# Fitting a nanobody to a helical face of S-adenosylmethionine decarboxylase

This site on S-adenosylmethionine decarboxylase from the Parcubacteria group posed a mixed chemical problem. Its helices placed valines and aromatic rings among glutamates and lysine, next to a largely polar loop. A binder had to cover the hydrophobic surface while leaving the charged groups with water or hydrogen-bond partners. Every structure and binding outcome here was computed rather than measured.

Target sequence: MSHPLSFQDQWGKSAAIDLHDCEHDRVNNKELLENFVKEVIEVVNMQAHGPCHIDRFGAGNLEGYSAIQFIETSSITVHLDEVANRAYIDIFSCKDFDANVALEFCQKYFGAKTTKMTVLDR

Starting nanobody: EVQLVESGGGLVQPGGSLTLSCAASGSSISKGFMAWYRQAPGKKRELVAGITSSGFALYMDSVKGRFTISRDNAKNSVYLQMNSLRAEDTAVYYCAALDSRRRPVTYWGQGTLVTVSS

Predicted starting complex, target first:
Amino acid sequence: MSHPLSFQDQWGKSAAIDLHDCEHDRVNNKELLENFVKEVIEVVNMQAHGPCHIDRFGAGNLEGYSAIQFIETSSITVHLDEVANRAYIDIFSCKDFDANVALEFCQKYFGAKTTKMTVLDR
Amino acid sequence: EVQLVESGGGLVQPGGSLTLSCAASGSSISKGFMAWYRQAPGKKRELVAGITSSGFALYMDSVKGRFTISRDNAKNSVYLQMNSLRAEDTAVYYCAALDSRRRPVTYWGQGTLVTVSS
């Protein structure tokens, strides 16, 4: 895809970040996930709105930690798949942010060997 | 208002080294993400390196292994050690600081010129 959509009609932006082949010890830890949320907010220049909600749920191979954080301009969600060593991060904001910087941080934080990102104009 | 003052730019030969410094001062001093950006003639400003308040460093691919970002939170300063400089590193380098304690705001320095030329 060689051309982005016009930002004149854009309300906001979403970055859906998929991380593969992550370091196991970084995707199975509640405290590391909580810290990830605090750090990614700095990286994307956002402001948290209220507490970060972290819980462990799912069935069988899908059980793992998830986080949701309201930000002043929308939300960040994280779902960790510790069986497959994958992480799925959604950053949705009506304020612009550098999705490529966010991707670099996410990859380094979870030690992912490969990544996929989709950026949506909203 | 936060003021950022860069220093350490100059002319250097390929393969050489420079250290850039950025000091933040003012009534509202950032505790958040600090970064170095650069802008070459005719190009858009791009992130070179950034560092979180806890010291987690990020680098663009072309500078990984050659540049090192660091910070001194007590002095509200950020540094960029640039080694193995190449002609394509020639640019004006800008310090940036994000203030996450209030409504997110990016503060920029005036820039310092780095020229890598034989």

Numbering is sequential along each chain and follows no antibody scheme. Initially, the binder's CDR2 hydrogen-bonded to target E39 and E42 and covered target F105, while CDR3 rested on target N45. Each variant was made by swapping binder residues in the parent, the best design so far.

## 1. R102→H

There was reason to expect that R102→H made binding neither stronger nor weaker. Both side chains at this CDR3 position only grazed target Q47, so the arginine's charge probably contributed little. The parent was kept.

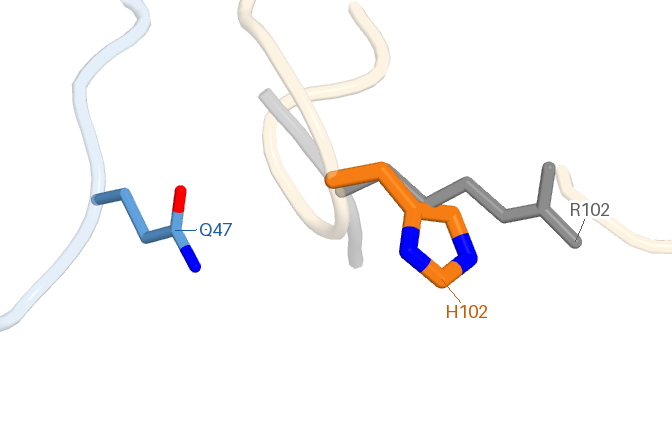
R102→H beside target Q47, with the old side chain in gray, the new one in orange and the target in blue. Each close-up shows one of several predicted models, with close polar atoms joined by dashes; only those that persist from model to model count as bonds in the text.

## 2. F56→V, L58→F, V105→T

Change: F56→V, L58→F and V105→T. Predicted effect on the binder's hold: tighter. In CDR2, V56 still packed against target F105 and Y109 but no longer reached K108. F58 kept leucine's contacts with target E104 and F105 and added V43, V101 and K108. In CDR3, T105 only brushed target N45, as valine had.

Nearby, binder T52 gained packing against target F105, binder S54 gained a backbone hydrogen bond to target E39, and binder A57 lost its backbone bond to target K108. The broader ring at 58 plausibly covered the hydrophobic patch better, although no swap was isolated. All three were carried forward.

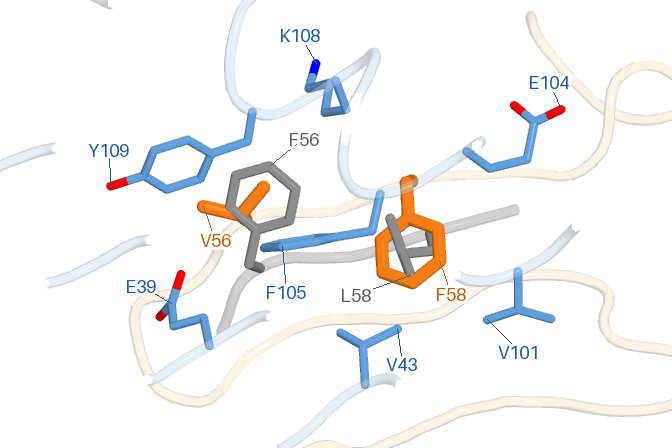
L58→F and F56→V among target V43, V101, E104, F105, K108 and Y109.

## 3. T52→W, S54→R

The T52→W, S54→R variant was predicted to bind far less strongly than the parent. Both original CDR2 hydroxyls had hydrogen-bonded to target E39, and the variant had no reliable pose. Replacing small, close-fitting donors with bulky groups may have crowded that carboxylate. The parent stayed.

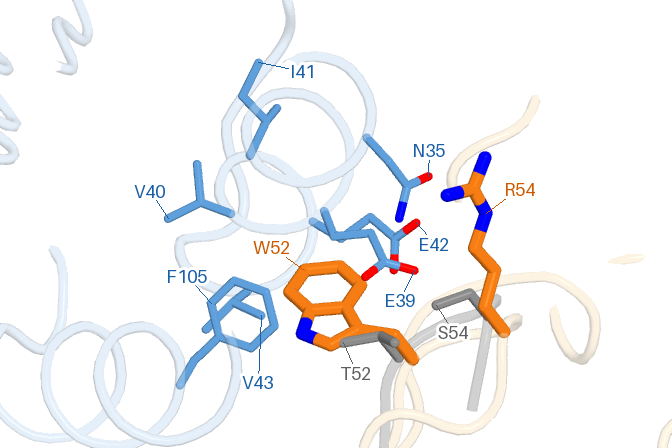
T52→W and S54→R laid onto the parent's pose, near target E39, E42 and F105.

## 4. G32→K, S53→A, R102→H

Modeling suggested that, upon G32→K, S53→A and R102→H, the binder lost much of its affinity. In the parent, G32 had skimmed target E42, S53 had bonded to it through backbone and side chain, and R102 had made a backbone bond to target Q47. The variant could not be placed with confidence and was dropped. Loss of the S53 hydroxyl was one possible cause.

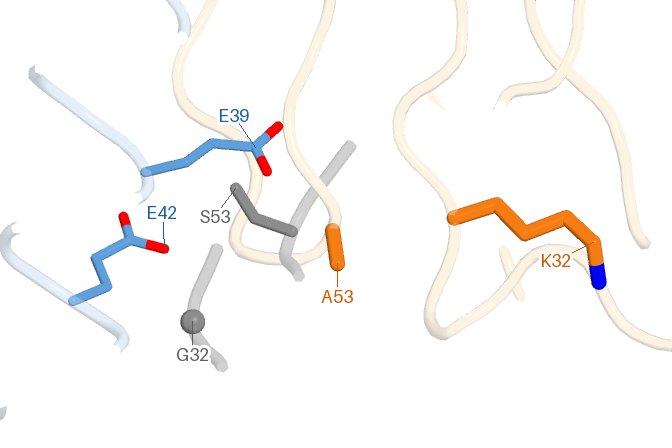
S53→A and G32→K near target E39 and E42.

## 5. G32→I, S53→D, Y59→S

When G32→I, S53→D and Y59→S were introduced, predicted binding was greatly weakened. Binder G32 and Y59 had made only glancing contact with target E42 and E104, respectively. Aspartate at 53 replaced a hydrogen-bond donor with a negative charge that probably repelled target E42, though no dependable pose emerged to confirm this. The parent was retained.

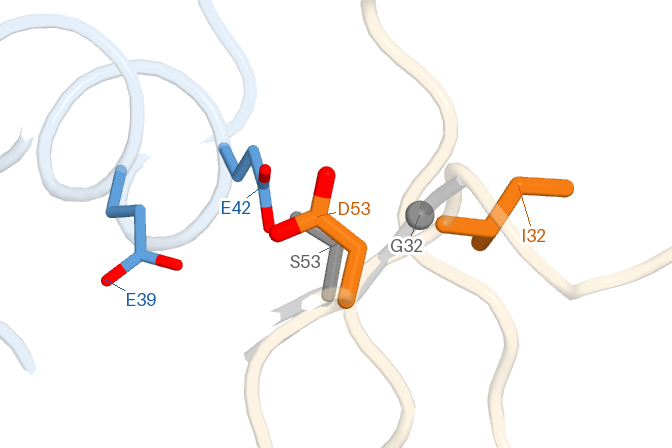
S53→D and G32→I overlaid on the parent's pose beside target E39 and E42.

## 6. F58→Y, R102→L

Computed outcome of F58→Y with R102→L: a strongly destabilized complex. Binder F58 had sat against target V43, V101 and F105, where an added hydroxyl might have been buried without a partner. The bond from binder R102 to target Q47 used backbone atoms, which leucine also has, but the variant's geometry was too uncertain to assign blame. Neither swap was kept.

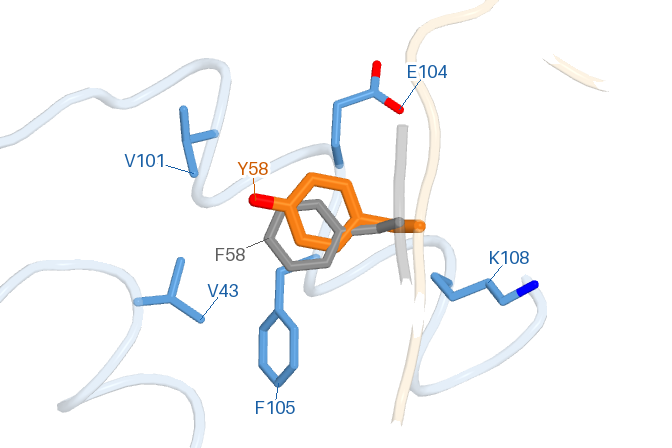
F58→Y against target V43, V101, E104, F105 and K108.

## 7. F58→R

There was reason to expect that F58→R alone made binding much weaker. The ring's broad packing gave way to no credible bound arrangement. Arginine could in principle have paired with target E104, but bringing a charge onto hydrophobic surface beside target K108 probably cost more. This single swap pointed directly to the importance of F58, which stayed.

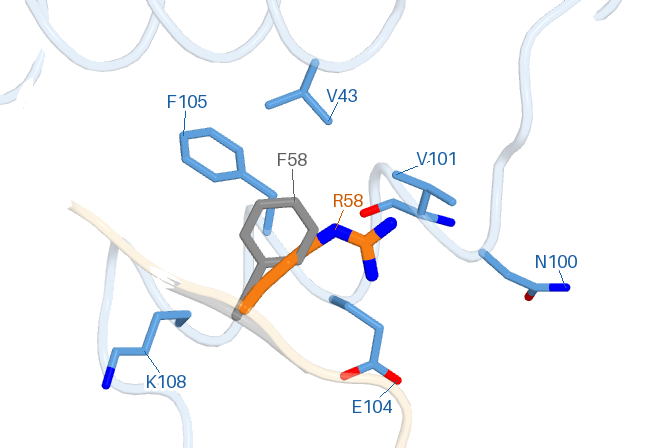
F58→R laid onto the parent's pose among target V43, V101, E104, F105 and K108.

## 8. S54→G

Change: S54→G. Predicted effect on the binder's hold: much tighter. Position 54 gave up its side-chain hydrogen bond to target E39 but kept the backbone one, and binder S100 in CDR3 gained a bond to the backbone of target M46. The local contacts did not explain so large a gain. Glycine may have let CDR2 turn with less strain or sit closer. This variant became the parent.

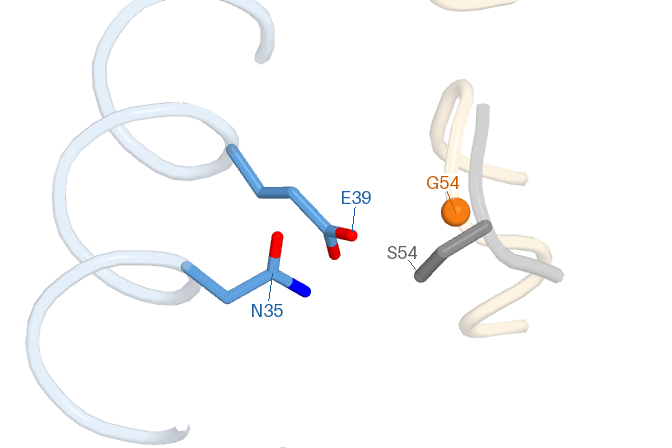
S54→G beside target N35 and E39.

## 9. G54→D, A57→P

In the predictions, the G54→D, A57→P variant bound far less strongly than the parent. Binder G54 had bonded to target E39, while A57 had hardly reached target K108. No trustworthy pose was found. Aspartate may have repelled the glutamate, or proline may have distorted CDR2. Both were discarded.

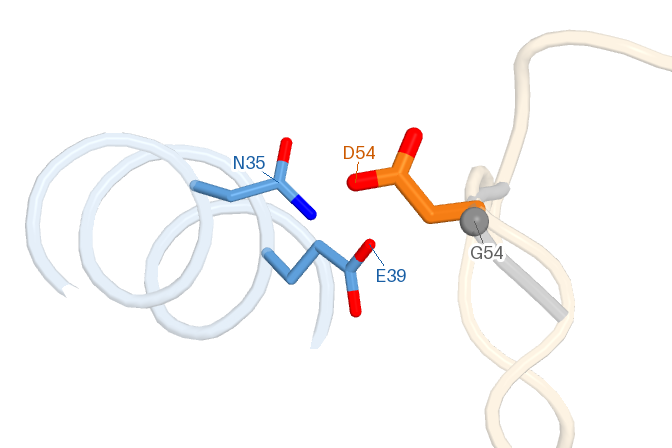
G54→D superimposed on the parent's pose near target N35 and E39.

## 10. G54→H, S100→L, P104→N

Modeling suggested a large loss of affinity upon G54→H, S100→L and P104→N. In the parent, G54 had bonded to target E39, S100 had bonded to the target M46 backbone, and P104 had lain against target N45, M46 and Q47. The swaps probably disturbed CDR2, CDR3 or both, but the variant's placement was unresolved. The parent stood.

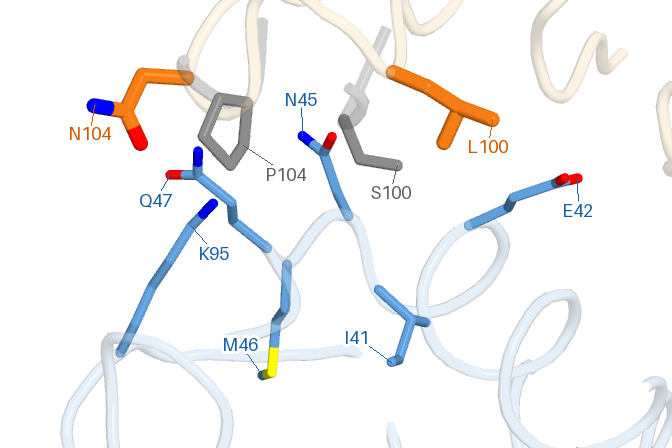
P104→N and S100→L laid onto the parent's pose by target N45, M46 and Q47.

## 11. V56→K, R102→S

When V56→K and R102→S entered the parent, computed binding was sharply weakened. Binder V56 had rested on target F105 and Y109, and binder R102 had made a backbone bond to target Q47. No convincing complex formed, perhaps because lysine brought a positive charge to aromatic surface near target K108. The pair was dropped.

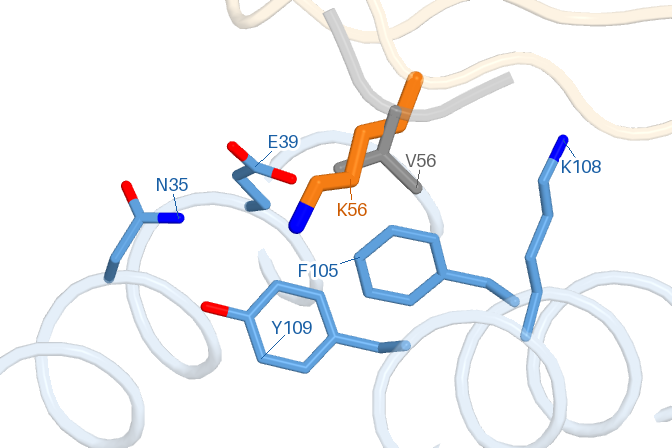
V56→K near target F105, K108 and Y109.

## 12. G54→N, T106→Q

Predicted outcome of G54→N with T106→Q: a much less stable complex. Binder G54 and T106 had hydrogen-bonded to target E39 and N45, respectively, and neither amide replacement held a lasting contact. The binder also lost V56 packing against target Y109, M60 packing against target N100, and the S100 bond to target M46. Such scattered losses suggested that the whole binder had shifted. The parent was kept.

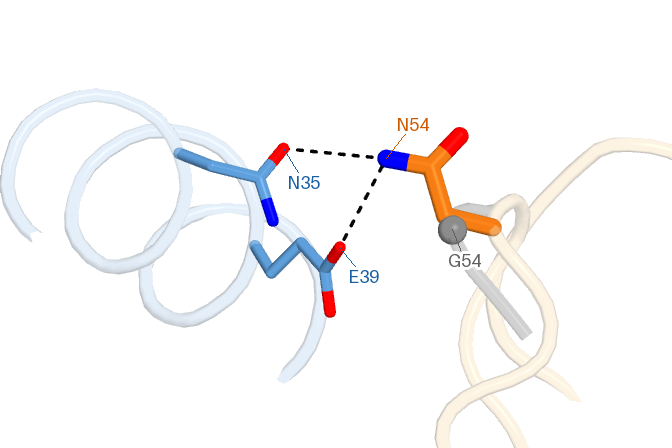
G54→N beside target N35 and E39.

## 13. S53→T, F58→N, Y59→D

There was reason to expect far weaker binding from S53→T, F58→N and Y59→D. Asparagine removed the ring that had covered target V101 and F105, aspartate added an acid near target E104, and threonine added a methyl beside the bonds to target E42. With the pose uncertain, any of these could have contributed. None was adopted.

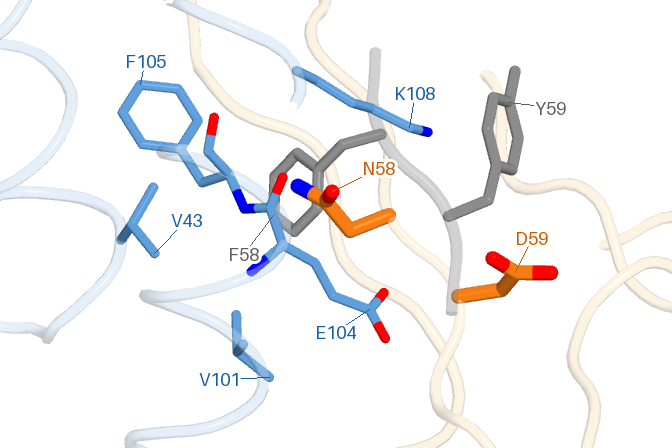
F58→N and Y59→D near target V43, V101, E104, F105 and K108.

## 14. F33→Y, S53→T

Change: F33→Y and S53→T. Modeled effect on the binder's hold: much looser. In CDR1, F33 had packed against target E42 and V43, while binder S53 had bonded to the same glutamate. Adding just a hydroxyl and a methyl left no well-defined pose, hinting at little spare room there. The parent stayed.

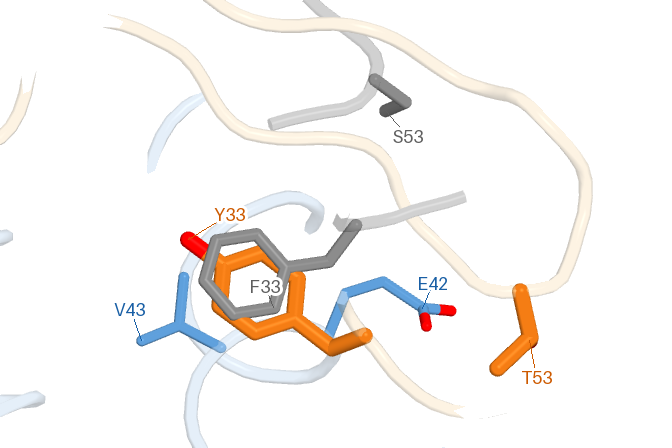
F33→Y and S53→T against target E42 and V43.

## 15. F58→Y, R102→Q, P104→Q

The F58→Y, R102→Q, P104→Q variant was expected to bind far less strongly than the parent. Tyrosine again brought a hydroxyl toward the hydrophobic patch, and the glutamines replaced residues that had held the target loop from N45 to Q47. The binder could not be reliably positioned, and the swaps were discarded. Tyrosine remained a suspect but had not been tested alone.

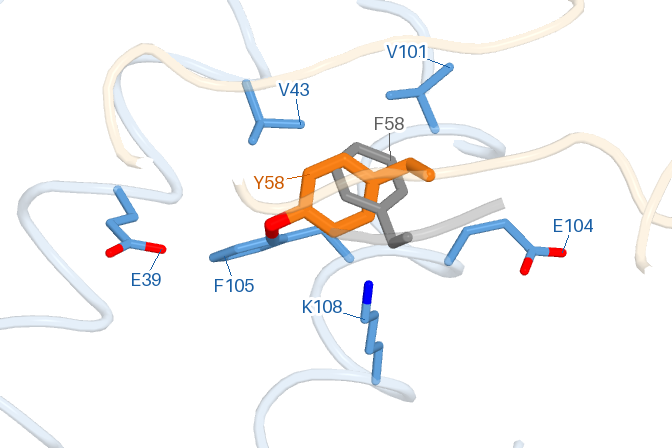
F58→Y among target V43, V101, E104, F105 and K108.

## 16. G32→M, L98→S

Modeling suggested that, upon G32→M and L98→S, the binder gained affinity. Binder G32 had grazed target E42, whereas M32 made no persistent contact. Binder L98 had packed against target N45, which S98 only brushed. The contacts did not explain the gain, though it argued against bulk at 32 as the sole problem in variants 4 and 5. Both swaps were carried forward.

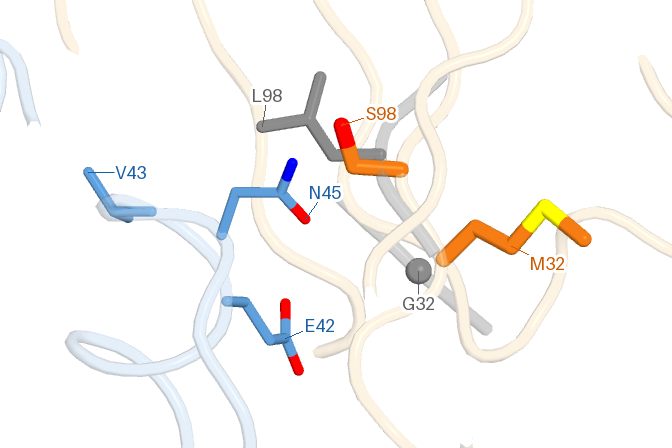
L98→S and G32→M near target E42, V43 and N45.

## 17. F33→Y, T52→L

When F33→Y and T52→L were introduced, predicted binding was severely weakened. Binder T52 had hydrogen-bonded to target E39 while packing against it and target F105, a double role that leucine could not fill. Tyrosine at 33 may also have fitted poorly against target E42 and V43. No firm pose was available to separate these explanations, and the parent was retained.

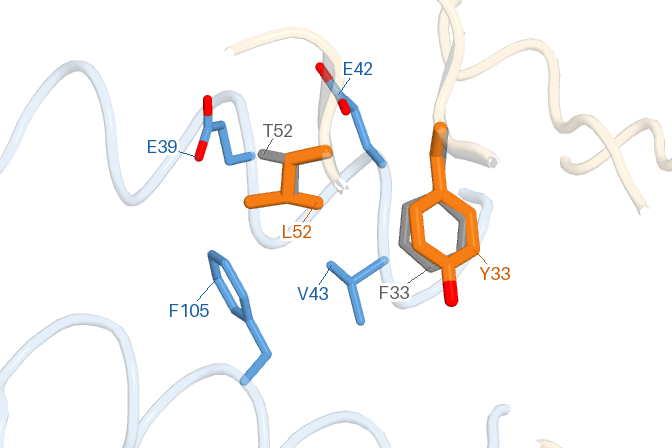
T52→L and F33→Y laid onto the parent's pose near target E39, E42, V43 and F105.

## What this target wants from a binder

The best design was variant 16, carrying G32→M, S54→G, F56→V, L58→F, L98→S and V105→T. It had a confidently modeled interface and was predicted to bind far better than the start.

Final sequence: EVQLVESGGGLVQPGGSLTLSCAASGSSISKMFMAWYRQAPGKKRELVAGITSGGVAFYMDSVKGRFTISRDNAKNSVYLQMNSLRAEDTAVYYCAASDSRRRPTTYWGQGTLVTVSS

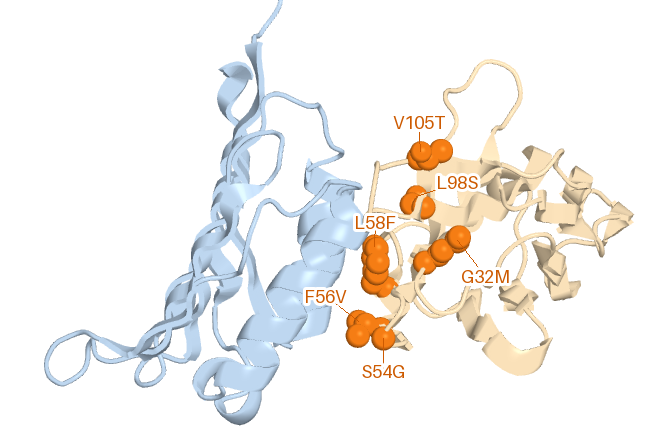
The final complex, with the target in pale blue, the binder in pale orange and side chains changed from the start as orange spheres.

The predictions favored a hydrophobic center in CDR2, with phenylalanine at 58 over target V43, V101 and F105, and valine at 56 against target F105 and Y109. Beside it, they favored small residues bonding to target E39 and E42: threonine at 52, serine at 53 and glycine at 54. Single swaps supported F58 and G54 directly, while the other preferences were inferred from combinations.

Around that center, the favored design kept binder F33 on target E42 and V43, framework L47 and M60 on target V101, and a salt bridge from binder K64 to target E104. In CDR3, the R102 backbone, the P104 ring and the polar T106 held the target loop from N45 to Q47.

The predictions disfavored variants with charged or polar groups at binder 56 or 58, larger or acidic residues at 52 to 54, tyrosine at 33, or amides replacing P104 or T106. Overall, they favored nonpolar side chains over the target's hydrophobic patch and a compact, hydrogen-bonding turn against its glutamates.